# Design review: a minibinder against a regulatory protein

A lone threonine, offering a hydrogen bond amid leucines and phenylalanines, marks the middle of this site on the target, a regulatory protein.

Target sequence, possibly a single domain: MGFKKLPDSELKVMKFIWGLEKKVASGEVVEAMKQTYGWNKNTTLTILSKLAKKNYLYSQKTSKCTYYTIAVREKDYLKVETKKFFSFFIIIL

Starting minibinder, 65 residues: SLYEEIIKEIREFGENPSNREIAKLPIDHLEYWYEYYLKNPESKEDFEELVRKHFSILRAFKRSQ

This is the structural model for those sequences.
Amino acid sequence: MGFKKLPDSELKVMKFIWGLEKKVASGEVVEAMKQTYGWNKNTTLTILSKLAKKNYLYSQKTSKCTYYTIAVREKDYLKVETKKFFSFFIIIL
Amino acid sequence: SLYEEIIKEIREFGENPSNREIAKLPIDHLEYWYEYYLKNPESKEDFEELVRKHFSILRAFKRSQ
Repeated sequence: MGFKKLPDSELKVMKFIWGLEKKVASGEVVEAMKQTYGWNKNTTLTILSKLAKKNYLYSQKTSKCTYYTIAVREKDYLKVETKKFFSFFIIIL
Repeated sequence: SLYEEIIKEIREFGENPSNREIAKLPIDHLEYWYEYYLKNPESKEDFEELVRKHFSILRAFKRSQ
């Protein structure tokens, strides 16, 4: 029985997007992850899809590209993870 | 600071091998919140409450060992 947070790769993508206060095109995320971590395109796109399935991002497809907007703010992520963390410790005490 | 004190106490708690894995979770969580607080100073009260809660839980956990 353990406390779980976003996998490290998903958190890296979210931290990039949270630092932008606007919607972001998938290509912008791909380029940022390539420059920062050396990730290939498919790795980044897979992570974006997972984040959208987990409702951390809203996705909007256009004829030209996919855009993402934040569904879970960083402040709210931290508050939820704090609650999960303390709930775990209360159970084992 | 109070943050530095709790980090030190959790690390000392984690020096016991049986506590090492448990001690990693609060350290990671506190460090992320600290970095967030530095970028978002308006969260000072939320961050300080978090630190106080960690002290309370650490003391309760030590008593249960």

That threonine is target T82. To one side lie L78 and the charged E74 and K75; to the other, F85, F86, F89 and L93. The binder meets this mostly helical surface with its helices 2 and 3. All structures and binding outcomes here are in silico predictions, not measurements. Each mutant is made from, and compared with, the working design, meaning the best so far.

## 1. F61L

F61L, in binder helix 3, is predicted to bind far more tightly and becomes the working design. The phenylalanine rests on target L93, whereas leucine reaches both F89 and L93. The smaller, branched side chain probably fits this hydrophobic patch better than a rigid ring.

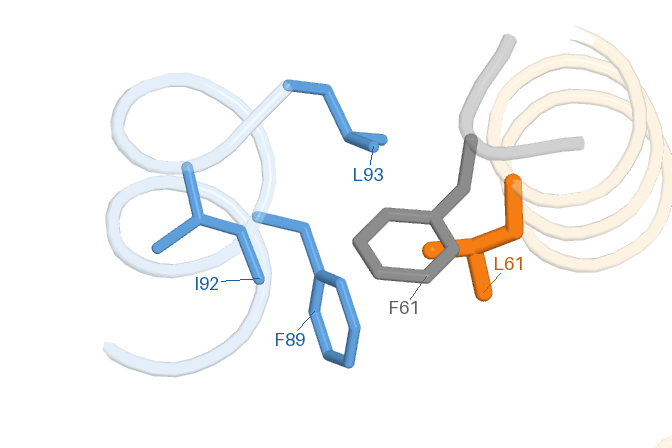
F61L beside target F89, I92 and L93, with the old side chain gray, the new one orange and target residues blue. Only one of the repeated predictions is pictured each time, with dashes for its possible hydrogen bonds; the text follows the consensus of the predictions, so the two can differ.

## 2. L25E

In helix 2, L25E underperforms badly in silico and is dropped. Leucine lies against target F88, while glutamate only grazes F85. A charged group is likely a poor partner for these aromatic rings.

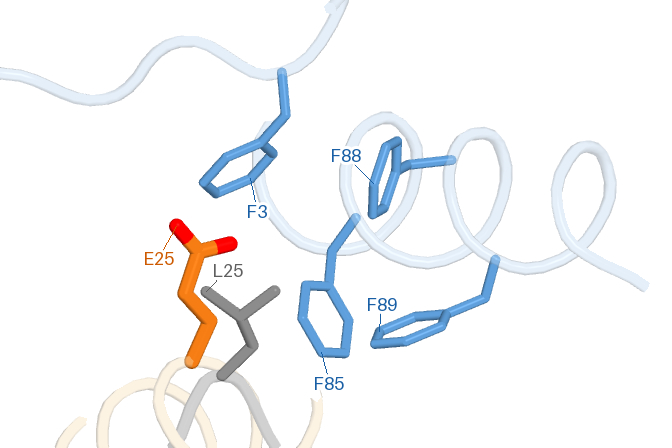
L25E with target F85, F88 and F89.

## 3. Y32R

Y32R, also in helix 2, is predicted to be very harmful and is not kept. Tyrosine spans target L11, K15, E74, Y77 and L78 and hydrogen-bonds to E74; arginine retains only L11. Gains elsewhere, including a salt bridge from binder D46 to target K75, apparently cannot replace that combination of packing and polar contact.

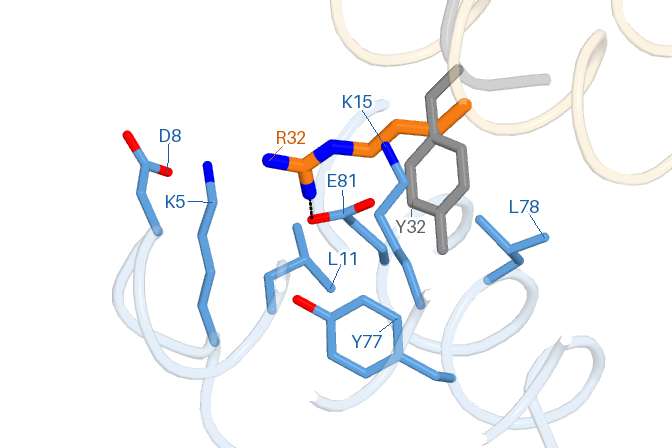
Y32R with target L11, K15, Y77 and L78.

## 4. I57L

The helix 3 swap I57L outperforms the working design in silico and is carried forward. Leucine keeps isoleucine's contacts with target F86 and F89 and adds F85. The two side chains are equal in size, so the gain plausibly comes from shape, with the branch moved farther from the backbone.

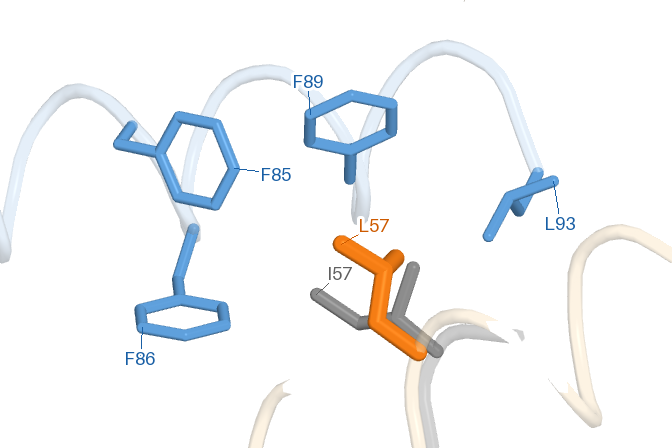
I57L with target F85, F86 and F89.

## 5. L57V

With L57V, the binder is predicted to bind more weakly, so leucine stays. Valine still meets target F86 and F89 but loses F85, although binder P26 picks up F89. Like isoleucine, it branches next to the backbone, which may limit its reach and suit the helix less well.

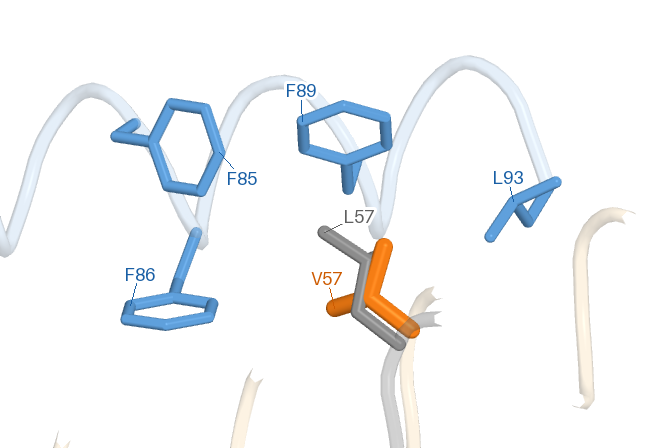
L57V with target F85, F86 and F89.

## 6. Y32L

Y32L underperforms in silico and is set aside. Leucine preserves packing against target L11, Y77 and L78 but gives up K15 and E74, including the hydrogen bond, while binder K39 forms a salt bridge with E74. The retained hydrophobic contact may explain why it costs less than arginine.

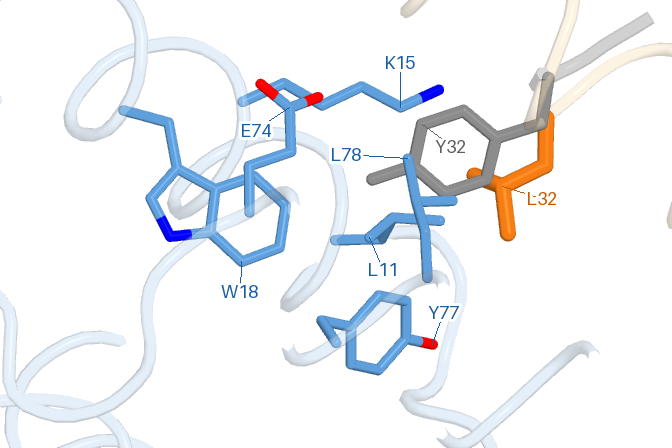
Y32L with target L11, K15, E74, Y77 and L78.

## 7. W33Y

W33Y, in helix 2, is predicted to be harmless but brings no gain, and tryptophan remains. Both rings lie on target L78, but only tryptophan hydrogen-bonds to T82. That particular bond therefore seems dispensable, at least while an aromatic ring covers L78.

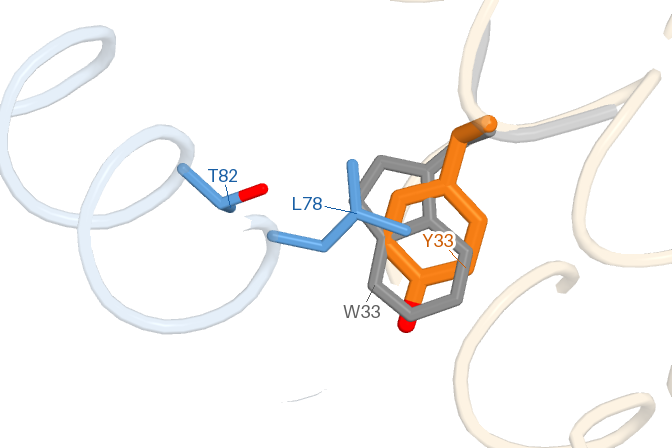
W33Y with target L78 and T82.

## 8. L25W

The L25W mutant is predicted to bind far more weakly and is discarded. Leucine now contacts target F88 and F89; tryptophan meets F3, F85 and F88 but leaves F89, and binder H29 loses target F85. The bulky ring may disturb neighboring packing even as it finds new partners.

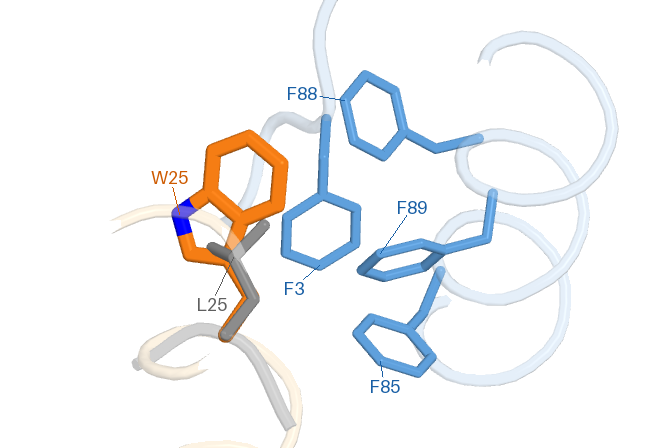
L25W with target F3, F85, F88 and F89.

## 9. H54Y

In silico, the helix 3 swap H54Y underperforms by a wide margin, so histidine stays. Either ring contacts target F85 and F86, but the surroundings shift: binder H29 and L57 lose F85, while L25 gains it, among other new contacts. The longer tyrosine may force a less favorable arrangement around F85.

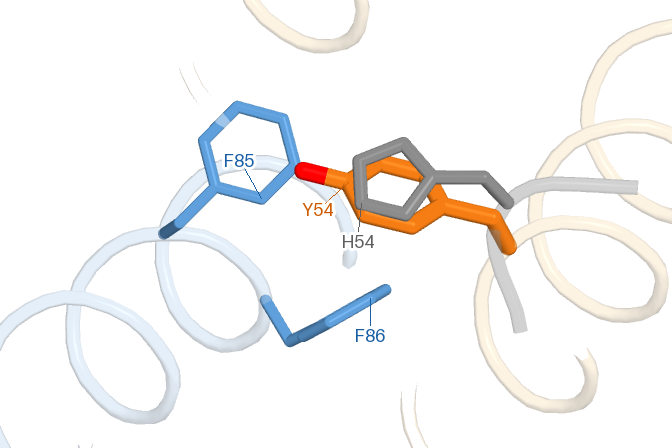
H54Y with target F85 and F86.

## 10. L61F

Restoring the starting residue with L61F is predicted to be harmful, and leucine is retained. Phenylalanine keeps target F89 and L93 and adds I92; binder A60 gains target L93, while binder L25 loses F88. These contacts do not readily explain the result, but it agrees with the first mutant.

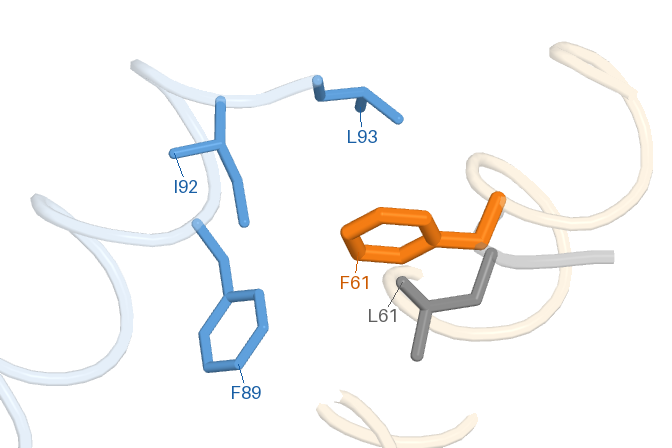
L61F with target F89, I92 and L93.

## 11. L25F

L25F is predicted to bind more weakly and is not adopted. The ring holds on to target F89 but trades F88 for F3, a loop residue. The penalty is smaller than tryptophan's, consistent with a space that tolerates added bulk poorly.

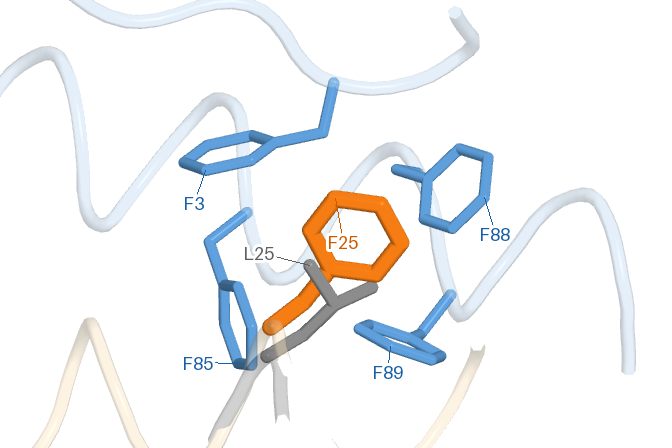
L25F with target F3, F88 and F89.

## 12. L25V

L25V underperforms heavily in silico, leaving the working design unchanged. Valine contacts target F85 and F89, where leucine contacts F88 and F89. Since both smaller and larger hydrophobic residues fall short, this position appears to depend on leucine's length and shape.

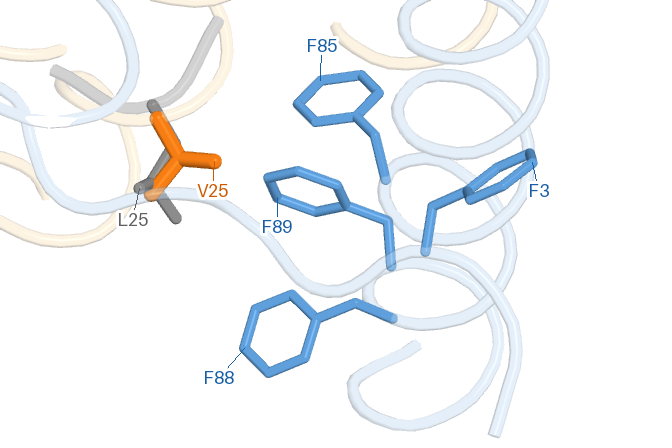
L25V with target F85, F88 and F89.

## 13. L50V

L50V, in helix 3, is predicted to be helpful and joins the working design. Leucine sits against target F86, whereas valine only brushes T82 and F86. The contacts do not explain the gain, though a smaller side chain might let its neighbors settle more comfortably.

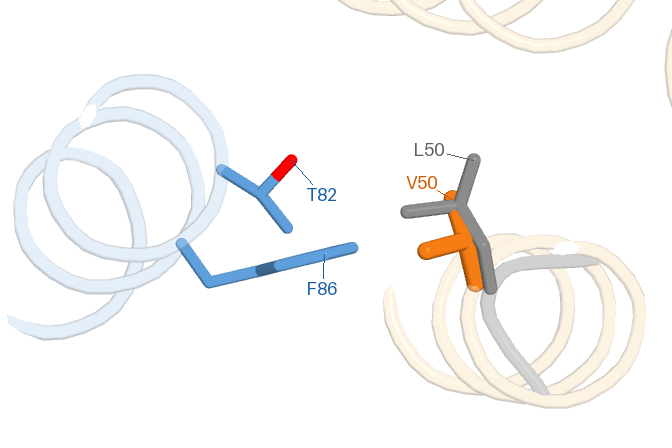
L50V with target T82 and F86.

## 14. L57R

L57R is predicted to bind much more weakly and is rejected. Leucine now lies on target F85 and F89, while arginine meets F89 and I90. Binder I22, L25 and L61 all lose target F89, suggesting that a long, charged side chain unsettles the whole hydrophobic cluster.

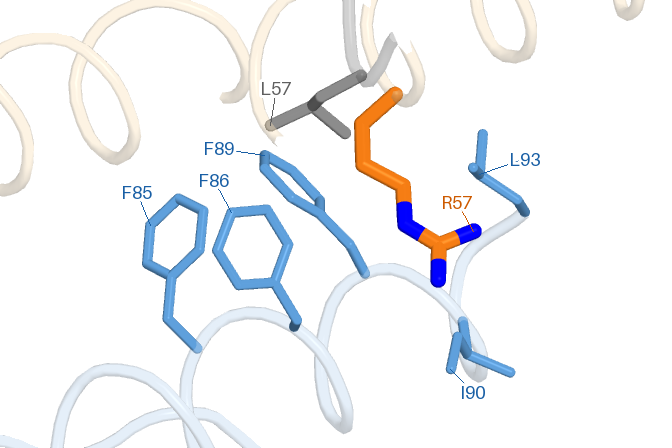
L57R with target F85, F86, F89 and I90.

## 15. S64L

Near the end of helix 3, S64L is predicted to be neutral, and serine stays. Serine hardly reaches target L93, while leucine settles against it. Extra hydrophobic contact at this edge of the site seems to add little.

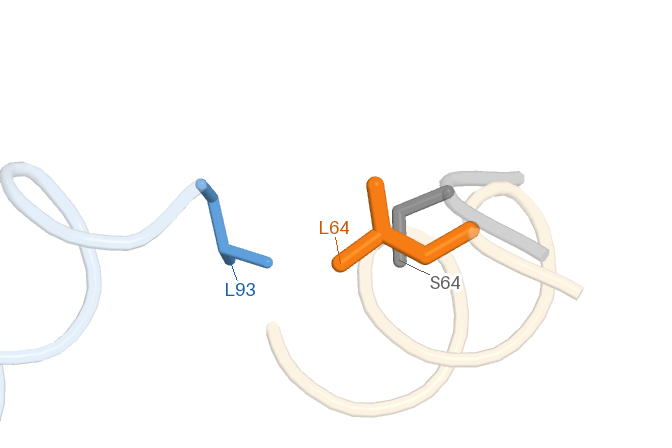
S64L with target L93.

## 16. L57Q

The swap L57Q is predicted to be very harmful and goes no further. Glutamine contacts target I90 in place of F85 and F89, and binder L25 and L61 also lose F89. Because glutamine is uncharged, the problem it shares with arginine is probably polarity among the target's rings.

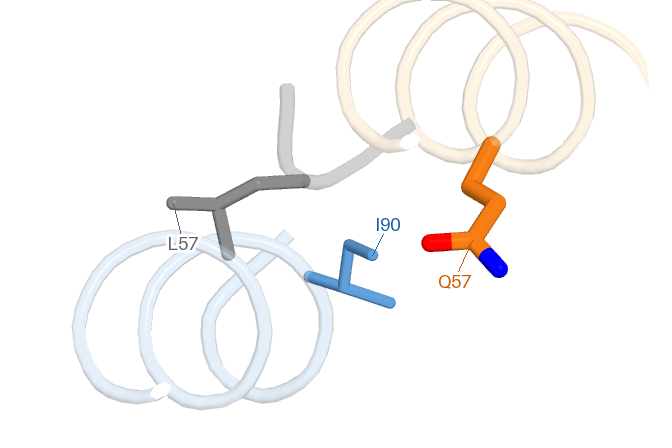
L57Q with target I90, the old binder overlaid on the new pose.

## 17. H54W

H54W underperforms in silico, and histidine is again retained. Tryptophan adds target F89 to histidine's F85 and F86, and other binder residues gain contacts, but binder L57 loses F85. Tyrosine causes the same loss, so larger rings here may crowd L57 away from that partner.

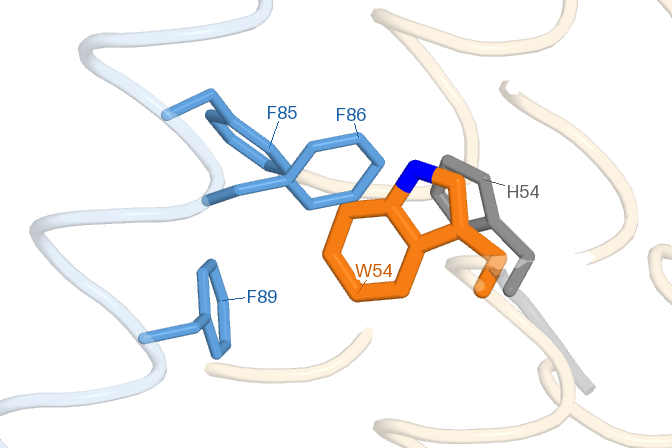
H54W with target F85, F86 and F89.

## 18. W33Y

Repeated with binder V50 in place, W33Y is predicted to bind about as tightly as the working design and is not carried forward. Tyrosine rests against target L78 and T82 without tryptophan's hydrogen bond. Either aromatic side chain appears adequate here.

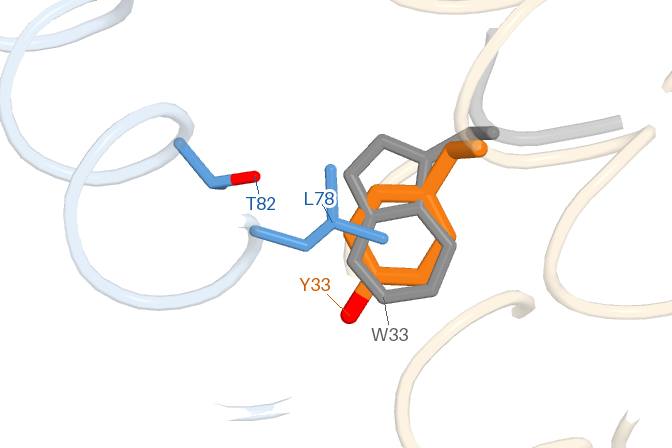
W33Y beside target L78 and T82.

## 19. E35G

E35G, in helix 2, is predicted to be harmless, and the working design keeps its glutamate. That side chain only skims target K15, and glycine makes no consistent contact. The position probably contributes little to the interface, despite the opposite charge nearby.

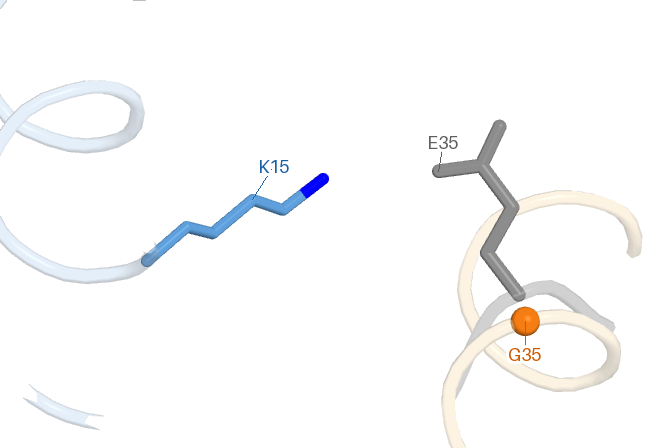
E35G with target K15.

## The resulting design and the target's preferences

The best design is F61L/I57L/L50V, with every swap in helix 3. It is predicted to bind far more tightly than the start, and its interface is modelled with confidence.

Final sequence: SLYEEIIKEIREFGENPSNREIAKLPIDHLEYWYEYYLKNPESKEDFEEVVRKHFSLLRALKRSQ

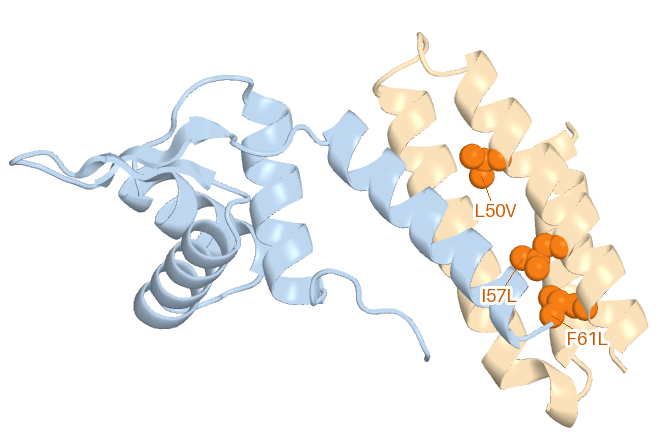
The final complex, with the target pale blue, the binder pale orange and side chains that differ from the start as orange spheres.

Around target F85, F86 and F89, the predictions favor leucine at binder positions 25, 57 and 61, with a compact histidine at 54. Toward the other end, they favor binder Y32, which combines broad packing with a hydrogen bond to target E74, and either tryptophan or tyrosine at 33 over target L78. Valine is preferred to leucine at binder position 50, while the swaps at 35 and 64 make little difference.

The final model also shows binder H29 hydrogen-bonding to target T82, binder D28 forming a salt bridge with target K5, and packing from binder I22, P26, Y36 and K53. No mutant tests these positions.

The predictions argue against charged side chains at binder positions 25, 32 and 57, glutamine at 57, valine at 25 or 57, and large rings at 25, 54 or 61. Overall, they favor side chains that fit the target's phenylalanines over those that simply touch more of its surface.